The target is PTS sugar transporter subunit IIA from Phyllobacteriaceae.

Target sequence: MDILDLLHPRDVYVRKLATAKRPLLRQFADHFADRSRLPPDVVFAALLNRERLGSTGIGNGVALPHAFVHHKPSAALAILQRPIWFRTPDGLPVDIVLAVIWPRDHAMEFMQALSRVCRLLSRSELRENIRCASSPEEVLTRLQDAVDGRPGEPALAMLAGQTRREGRL

Starting minibinder sequence: MEESKEEIREFREMLKSLEKEMEKAKKKLKEASSSNGEKKEAPQEFLVLKFLYVFIKHLLKEAEREREEE

The two are predicted to dock like this:
Amino acid sequence: MDILDLLHPRDVYVRKLATAKRPLLRQFADHFADRSRLPPDVVFAALLNRERLGSTGIGNGVALPHAFVHHKPSAALAILQRPIWFRTPDGLPVDIVLAVIWPRDHAMEFMQALSRVCRLLSRSELRENIRCASSPEEVLTRLQDAVDGRPGEPALAMLAGQTRREGRL
Amino acid sequence: MEESKEEIREFREMLKSLEKEMEKAKKKLKEASSSNGEKKEAPQEFLVLKFLYVFIKHLLKEAEREREEE
Repeated sequence: MDILDLLHPRDVYVRKLATAKRPLLRQFADHFADRSRLPPDVVFAALLNRERLGSTGIGNGVALPHAFVHHKPSAALAILQRPIWFRTPDGLPVDIVLAVIWPRDHAMEFMQALSRVCRLLSRSELRENIRCASSPEEVLTRLQDAVDGRPGEPALAMLAGQTRREGRL
Repeated sequence: MEESKEEIREFREMLKSLEKEMEKAKKKLKEASSSNGEKKEAPQEFLVLKFLYVFIKHLLKEAEREREEE
């Protein structure tokens, strides 16, 4: 399972406003809680605890905050209006943030999926393309164009407004 | 318990493989510096490998702790 397959237009934010890492992680926790039965404080604590082990920034303005929670895989992507400090090893602030929550009992699958998306977001052309996108749908289209060979499926999800397999609330 | 031991073994093998890839990426950075070449991809490659290494090392520590508590 690829992390990008978890994203629908409602999971993507363009020109997102966030003042710092901690408030942004709160916003992601609220996002995941709105789509699940998870308490937002549980998700927030999990994201913070992972960050305390070391920055999830991978350089060139990209961070991948993540946590294990008892919930199906879920993701959210924010393209920030202003970059924020994420303690990234290259010393650059972050404006592309892909948050992921995943069940602990599938950690190997998560690591493999995380590796693939890291390689994708290492492409400078793709990062600039999604930074310049004006809508969540445009971000998703540009991500899918970079993957190649998926011409119908992601477009249908964006156009149809598909809901992921989460509890209805 | 056999699944737990297999997971630990797999994480250790992955860490060894990542260490080798990280040394290769370091060498590319050193050579790019010397050649006044393009450095962007090499630095990103090393940072991604480092990120994965730290993550897997954390997972290994968790798996080892869980086994010791049994």

All structures and binding outcomes described here are computed predictions, not measurements.

## Candidate 1: E41A

Carrying E41A, the binder is predicted to bind the target about as before. Position 41 lies in a binder loop, where neither glutamate nor alanine makes lasting contact with the target. The starting sequence remains the working design.

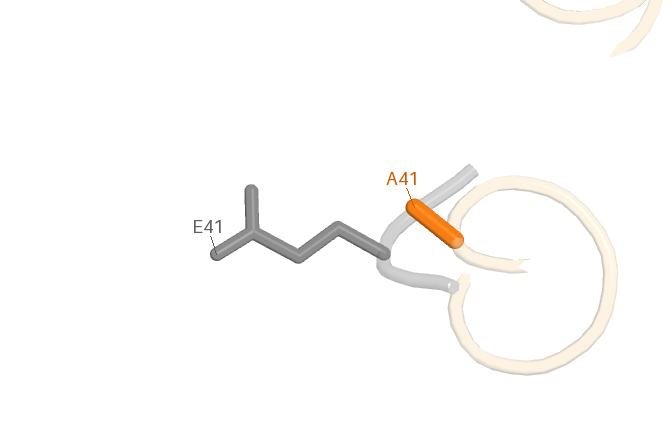
E41A, with the old binder laid onto the new pose, shows the old side chain in gray and the new in orange; target residues, blue elsewhere, are too distant to draw. Here and below, any dashes link polar atoms that lie close in one sampled model; the text counts only contacts that most of the models share.

## Candidate 2: Q44G+F51Y

If the binder acquires Q44G+F51Y, the complex is expected to be less stable. In binder helix 2, Gln44 hydrogen-bonds to target Asn60 and the Ile58 backbone, while Phe51 nestles among target Thr56, Ile58, Leu64, His66, Leu114 and Cys118. The variant cannot be placed reliably. Glycine removes a hydrogen-bonding side chain and tyrosine brings a hydroxyl to a largely nonpolar site, so either could be responsible. Neither is kept.

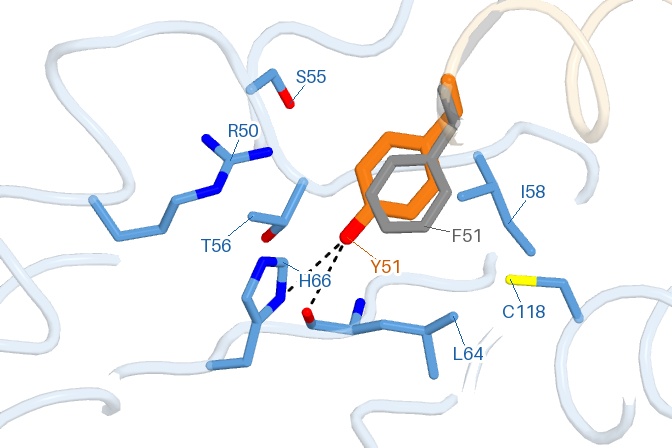
F51Y is shown with target residues including Thr56, Ile58, Leu64 and His66.

## Candidate 3: E7K+F11W+V48R+E62D

Modelling suggests that E7K+F11W+V48R+E62D has little effect on recognition of the target. Binder Trp11 keeps the contact with target Met108, and Asp62 preserves the salt bridge to target Arg104, while Lys7 has no regular partner. Binder Arg48 gives up target Ile58 but retains Cys118, meets Arg119 and hydrogen-bonds to Ser122. Gains and losses may balance, and the working design stands.

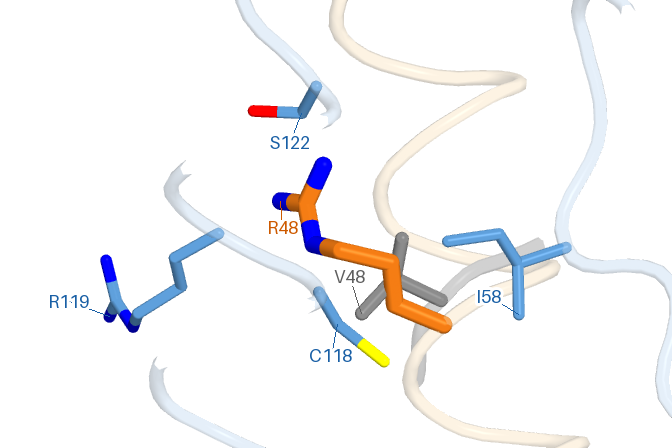
V48R is shown beside target Ile58, Cys118, Arg119 and Ser122.

## Candidate 4: E6K+Q44H

Against the target, the E6K+Q44H variant is predicted to perform better than the working design. Binder position 6 stays clear of the interface. Binder His44, like glutamine, rests against target Asn60 and Ser122 and hydrogen-bonds to Asn60, though here it lacks the bond to the Ile58 backbone. These contacts do not explain the gain. Both mutations are carried forward.

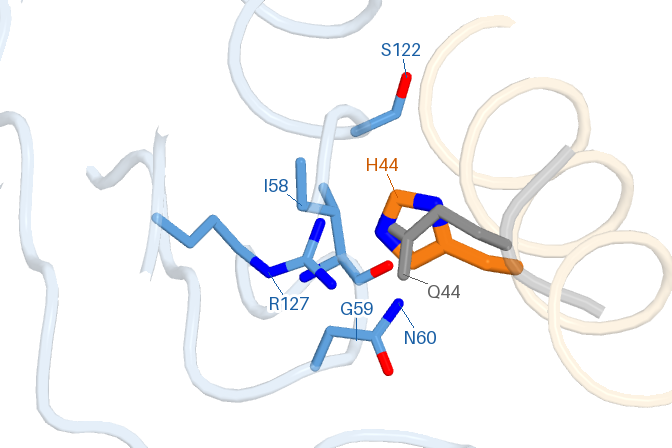
Q44H is shown among target Ile58, Gly59, Asn60, Ser122 and Arg127.

## Candidate 5: E10F+V48I+F51W+H58L

Introduce E10F+V48I+F51W+H58L and the result is no clear shift in predicted binding. The binder repositions: its Phe10 adds a contact with target Gln112, its Ile48 reaches target Ser122, and its Trp51 hydrogen-bonds to the target's Ser55 backbone. Binder Leu58, however, only grazes target Leu53, where histidine sat closely. Added contacts need not improve a design, and this set is not adopted.

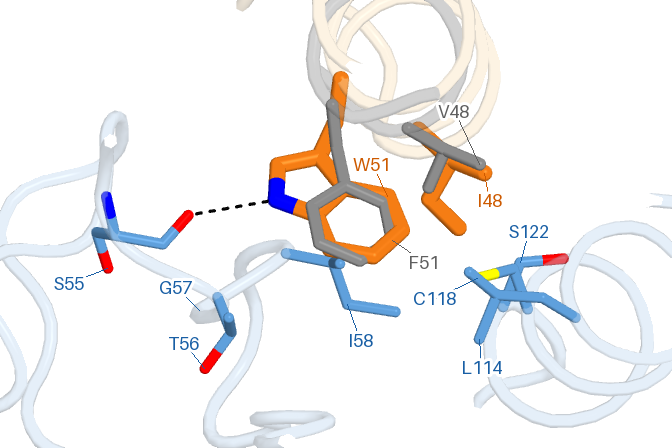
F51W+V48I is shown with target residues including Ser55, Ile58, Cys118 and Ser122.

## Candidate 6: L52G+L59R

With L52G+L59R, the binder is predicted to bind far less readily. In the working design, Leu52 lies against target Leu114 and Ser115, and Leu59 against target Phe68 and Met111. No dependable arrangement emerges for the variant. Glycine plausibly leaves a gap and loosens helix 2, while arginine brings charge to a hydrophobic patch. Both leucines stay.

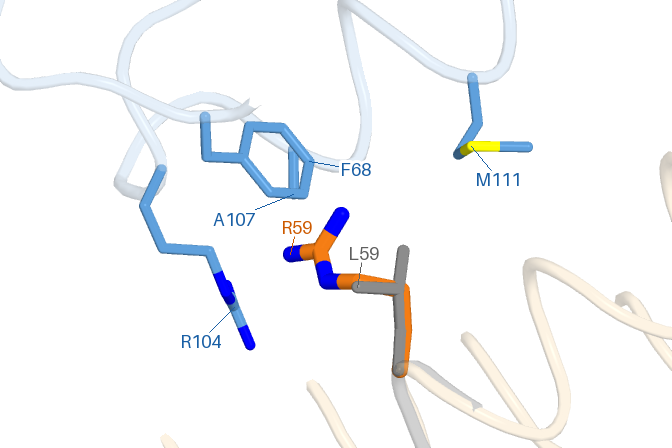
L59R, laid onto the earlier design's pose, is shown with target Phe68, Arg104, Ala107 and Met111.

## Candidate 7: I56A

Once the binder acquires I56A, the modelled complex is far more stable. Ile56 in binder helix 2 presses against target Met111, which alanine hardly reaches. Meanwhile, in helix 1, Phe11 gains contact with target Ala107 and Met14 with target Met111. The smaller side chain probably lets helix 1 settle against the target, and alanine also favors helices. I56A joins the working design.

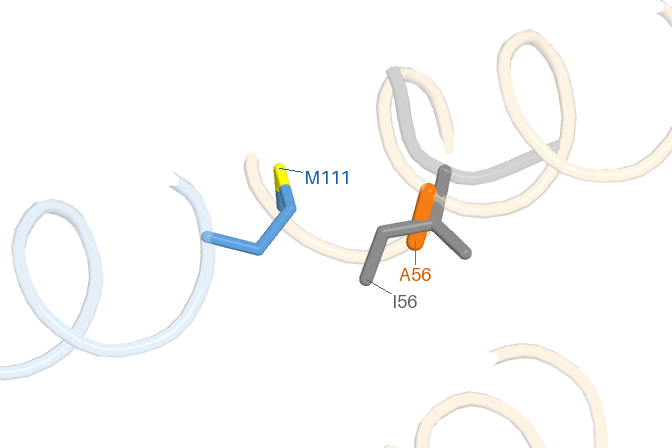
I56A is shown next to target Met111.

## Candidate 8: A63F

The model suggests that A63F hinders recognition of the target. Binder Ala63 has no regular partner, whereas phenylalanine reaches target Ala107, and binder Glu66 gains a salt bridge to target Arg104. Elsewhere, binder Glu10 and Phe51 lose target Met108 and Leu64, respectively, and His44 loses its hydrogen bond to target Asn60. Bulk late in helix 2 may disturb the wider fit. Ala63 is retained.

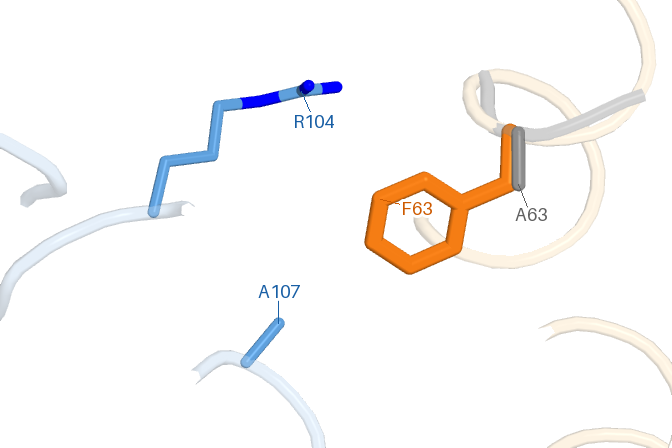
A63F is shown near target Arg104 and Ala107.

## Candidate 9: E10D

The E10D variant is predicted to perform on par with the working design. Glu10 in binder helix 1 leans on target Met108, and the shorter aspartate keeps the charge but only skims that residue. This contact therefore seems to contribute little. The working design is unchanged.

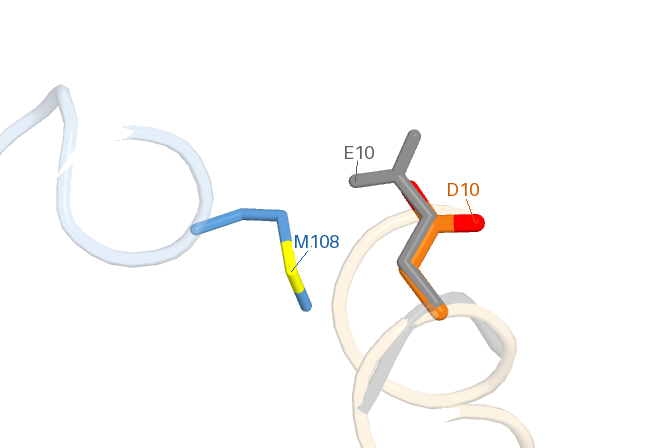
E10D is shown beside target Met108.

## Candidate 10: F11L+E21D+H44V+F51W

Introducing F11L+E21D+H44V+F51W brings a steep decline in predicted binding. Binder Leu11 loses the ring's contacts with target Ala107, Met108 and Met111. Binder Val44 cannot make histidine's hydrogen bonds to target Asn60 and Ser122, and Trp51 loses target Cys118, although Asp21 preserves a salt bridge to target Arg119. The losses at positions 11 and 44 are plausible causes, but neither is isolated. The set is discarded.

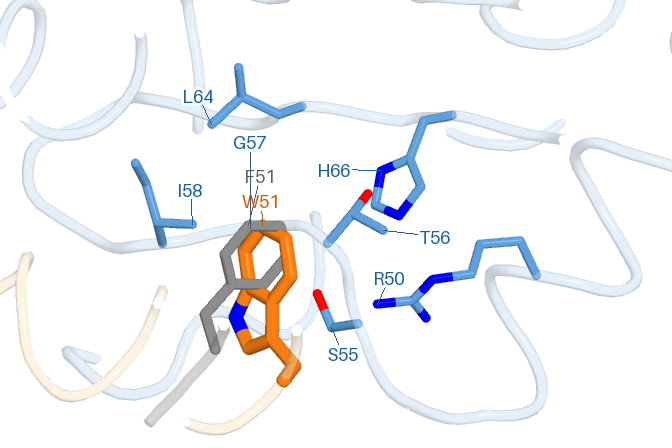
F51W is shown with target residues including Thr56, Ile58, Leu64 and His66.

## Candidate 11: F11H+L52I

Bearing F11H+L52I, the binder is expected to bind much less readily. Its position on the target becomes uncertain, leaving only the old contacts as a guide. Histidine at binder position 11 may be too polar for target Ala107, Met108 and Met111. Isoleucine at position 52 branches nearer the backbone and may fit target Leu114 and Ser115 less well. Neither is kept.

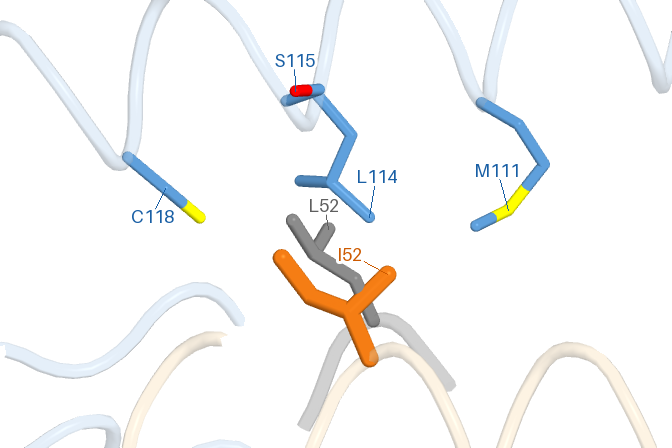
L52I, laid onto the earlier design's pose, is shown with target Met111, Leu114, Ser115 and Cys118.

## Candidate 12: E10S+F11T+E21N+A56K

Should the binder acquire E10S+F11T+E21N+A56K, the complex is predicted to be far less stable. No trustworthy structure results. Binder Ser10 and Thr11 offer less surface to the patch around target Met108, and neutral Asn21 cannot form the salt bridge to target Arg119. Binder Lys56 would put bulk and charge beside target Met111. Any of these could contribute, and all are dropped.

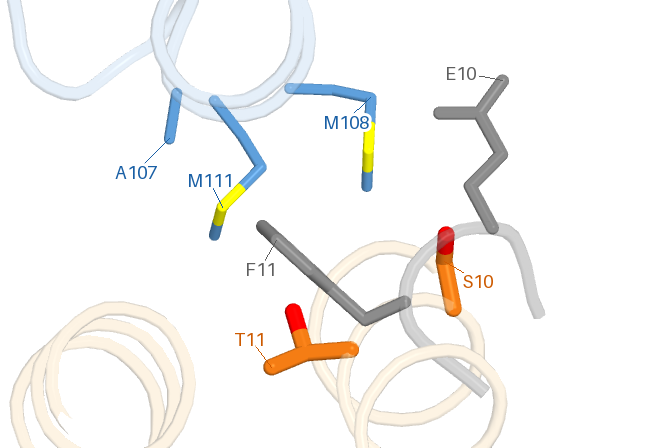
F11T+E10S is shown with target Ala107, Met108 and Met111.

## Candidate 13: F11A

Modelling indicates that F11A impairs recognition of the target. Alanine loses the ring's contacts with target Ala107, Met108 and Met111, and the binder shifts. Its Val54 now meets target Arg50 and Leu53, but its Glu10 leaves target Met108 and its Leu52 leaves target Leu114. This single mutation suggests that Phe11 helps seat the whole binder, and Phe11 stays.

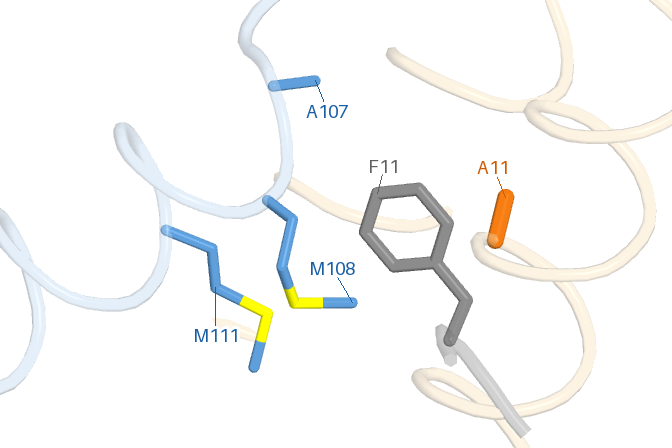
F11A is shown facing target Ala107, Met108 and Met111.

## Candidate 14: M14Q+E21Y

In the prediction, the M14Q+E21Y variant performs far worse than the working design. Binder Met14 lies across target Met108 and Met111, and binder Glu21 pairs with target Arg119. The variant has no convincing placement, perhaps because glutamine is too polar for the methionines, tyrosine forfeits the charge pair, or both. The working design stands.

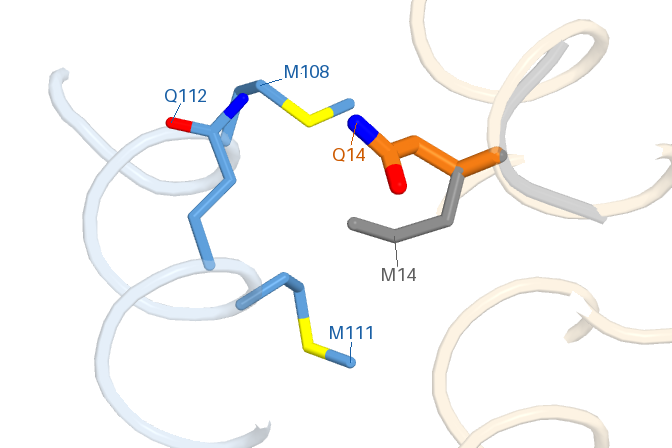
M14Q, laid onto the earlier design's pose, is shown with target Met108, Met111 and Gln112.

## Candidate 15: H44S

Given H44S, the binder is predicted to bind much as before. Serine keeps the hydrogen bond to target Asn60 while giving up Gly59 and Ser122, and binder Phe51 loses target Leu64. A small polar side chain apparently suffices here, so the ring seems dispensable. With no gain, His44 remains.

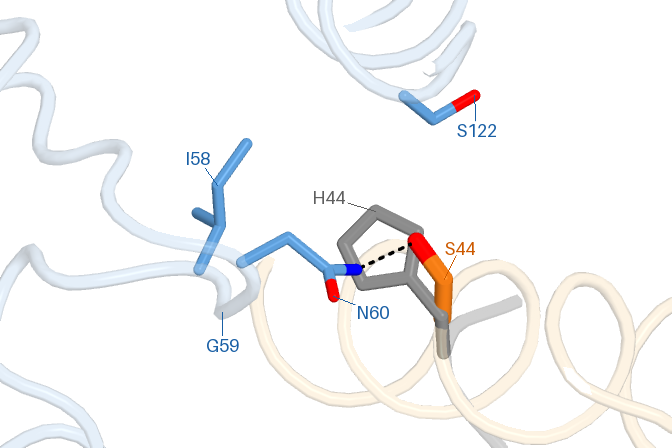
H44S is shown among target Ile58, Gly59, Asn60 and Ser122.

## Candidate 16: M14F+F55T+H58R+E70Q

Assuming the binder acquires M14F+F55T+H58R+E70Q, the complex is expected to be more stable. Binder Phe14 keeps target Met108 and Met111 and adds Ser115. Binder Thr55 retains only target Met111, surrendering the old ring's contacts with Arg50, Leu53, His66, Phe68 and Phe110. Binder Arg58 still meets target Leu53, despite the like charge of nearby Arg50, and the binder's terminal position 70 remains unengaged.

Binder Leu52 also gains target Cys118, and Ala56 closes on target Met111, although Phe51 loses target Leu64. Moving bulk from helix 2 to helix 1 may improve the fit, but no single mutation can take the credit. All four are carried forward.

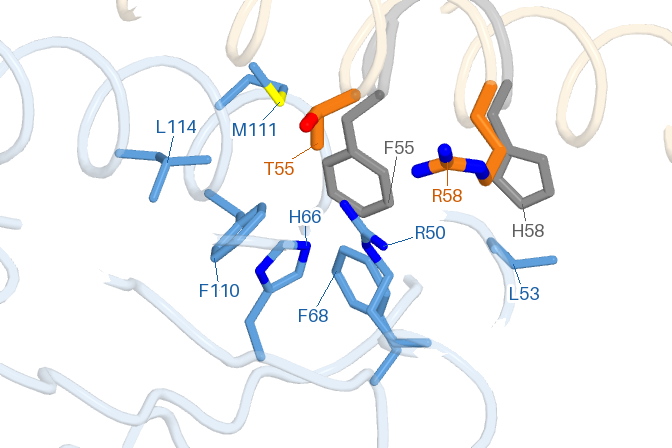
F55T+H58R is shown with target residues including Arg50, Leu53, Phe68 and Met111.

## Candidate 17: F14N+F51N+L59Y+E62W

The model suggests that F14N+F51N+L59Y+E62W weakens recognition of the target. The binder moves, and its Asn51 hydrogen-bonds to target Arg50 and the Ser55 and Gly57 backbones but abandons His66, Leu114 and Cys118. Binder Asn14 and Tyr59 both lose target Met111, and the salt bridges from binder positions 21 and 62 disappear. The new hydrogen bonds probably cannot repay these losses. The set is rejected.

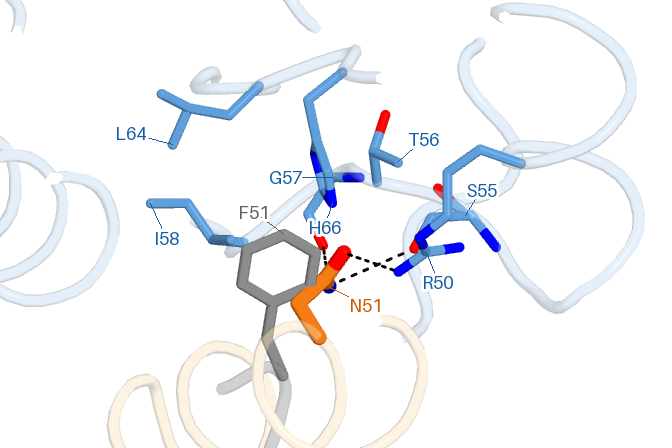
F51N is shown with target residues including Arg50, Ser55, Gly57 and Ile58.

## Candidate 18: E45Q+L47N

Against the target, the E45Q+L47N variant is predicted to roughly match the working design. Binder position 45 makes no persistent contact in either form. Binder Asn47 keeps leucine's contact with target Pro89 but loses Asp90, while His44 gains a hydrogen bond to target Ser122. This edge of the interface appears tolerant, and neither mutation is adopted.

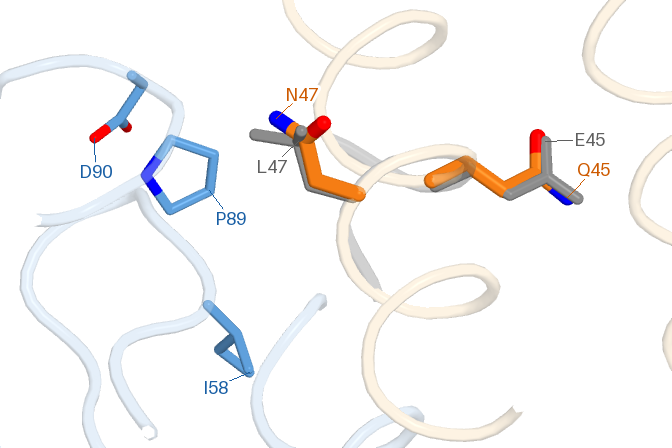
L47N+E45Q is shown near target Ile58, Pro89 and Asp90.

## The final design

The best design is candidate 16, which carries E6K+M14F+Q44H+F55T+I56A+H58R+E70Q. It is predicted to bind far better than the starting design, with a confidently modelled interface.

Final sequence: MEESKKEIREFREFLKSLEKEMEKAKKKLKEASSSNGEKKEAPHEFLVLKFLYVTAKRLLKEAEREREEQ

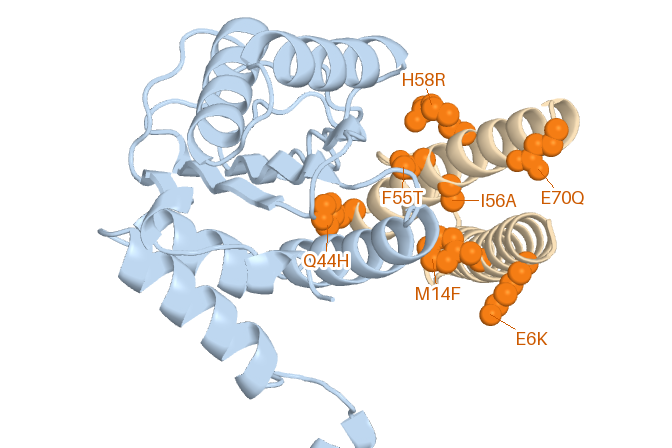
The final complex shows the target in pale blue and the binder in pale orange, with side chains that differ from the start as orange spheres.

The predictions favor a binder that covers target Ala107, Met108 and Met111 with large nonpolar side chains from helix 1: an aromatic at position 11, with phenylalanine best supported, and phenylalanine or methionine at 14. Binder position 56 is best kept small, since alanine there gives the only large predicted gain traced to a single mutation.

Along helix 2, the favored designs keep Phe51 against target Ile58, His66, Leu114 and Cys118, with leucines at binder positions 52 and 59, whereas position 55 can do without a ring in the final combination. Binder position 44 suits a hydrogen-bonding partner for target Asn60, such as histidine or serine. Acidic side chains at binder positions 21 and 62 complement target Arg119 and Arg104, though their separate contributions are untested.

The predictions disfavor alanine at binder position 11, a bulky ring at 63, and combinations that put polar residues at 11, 14, 51 or 59, or glycine at 44 or 52. Overall, they reward a close hydrophobic fit that leaves room for both helices to reach the target.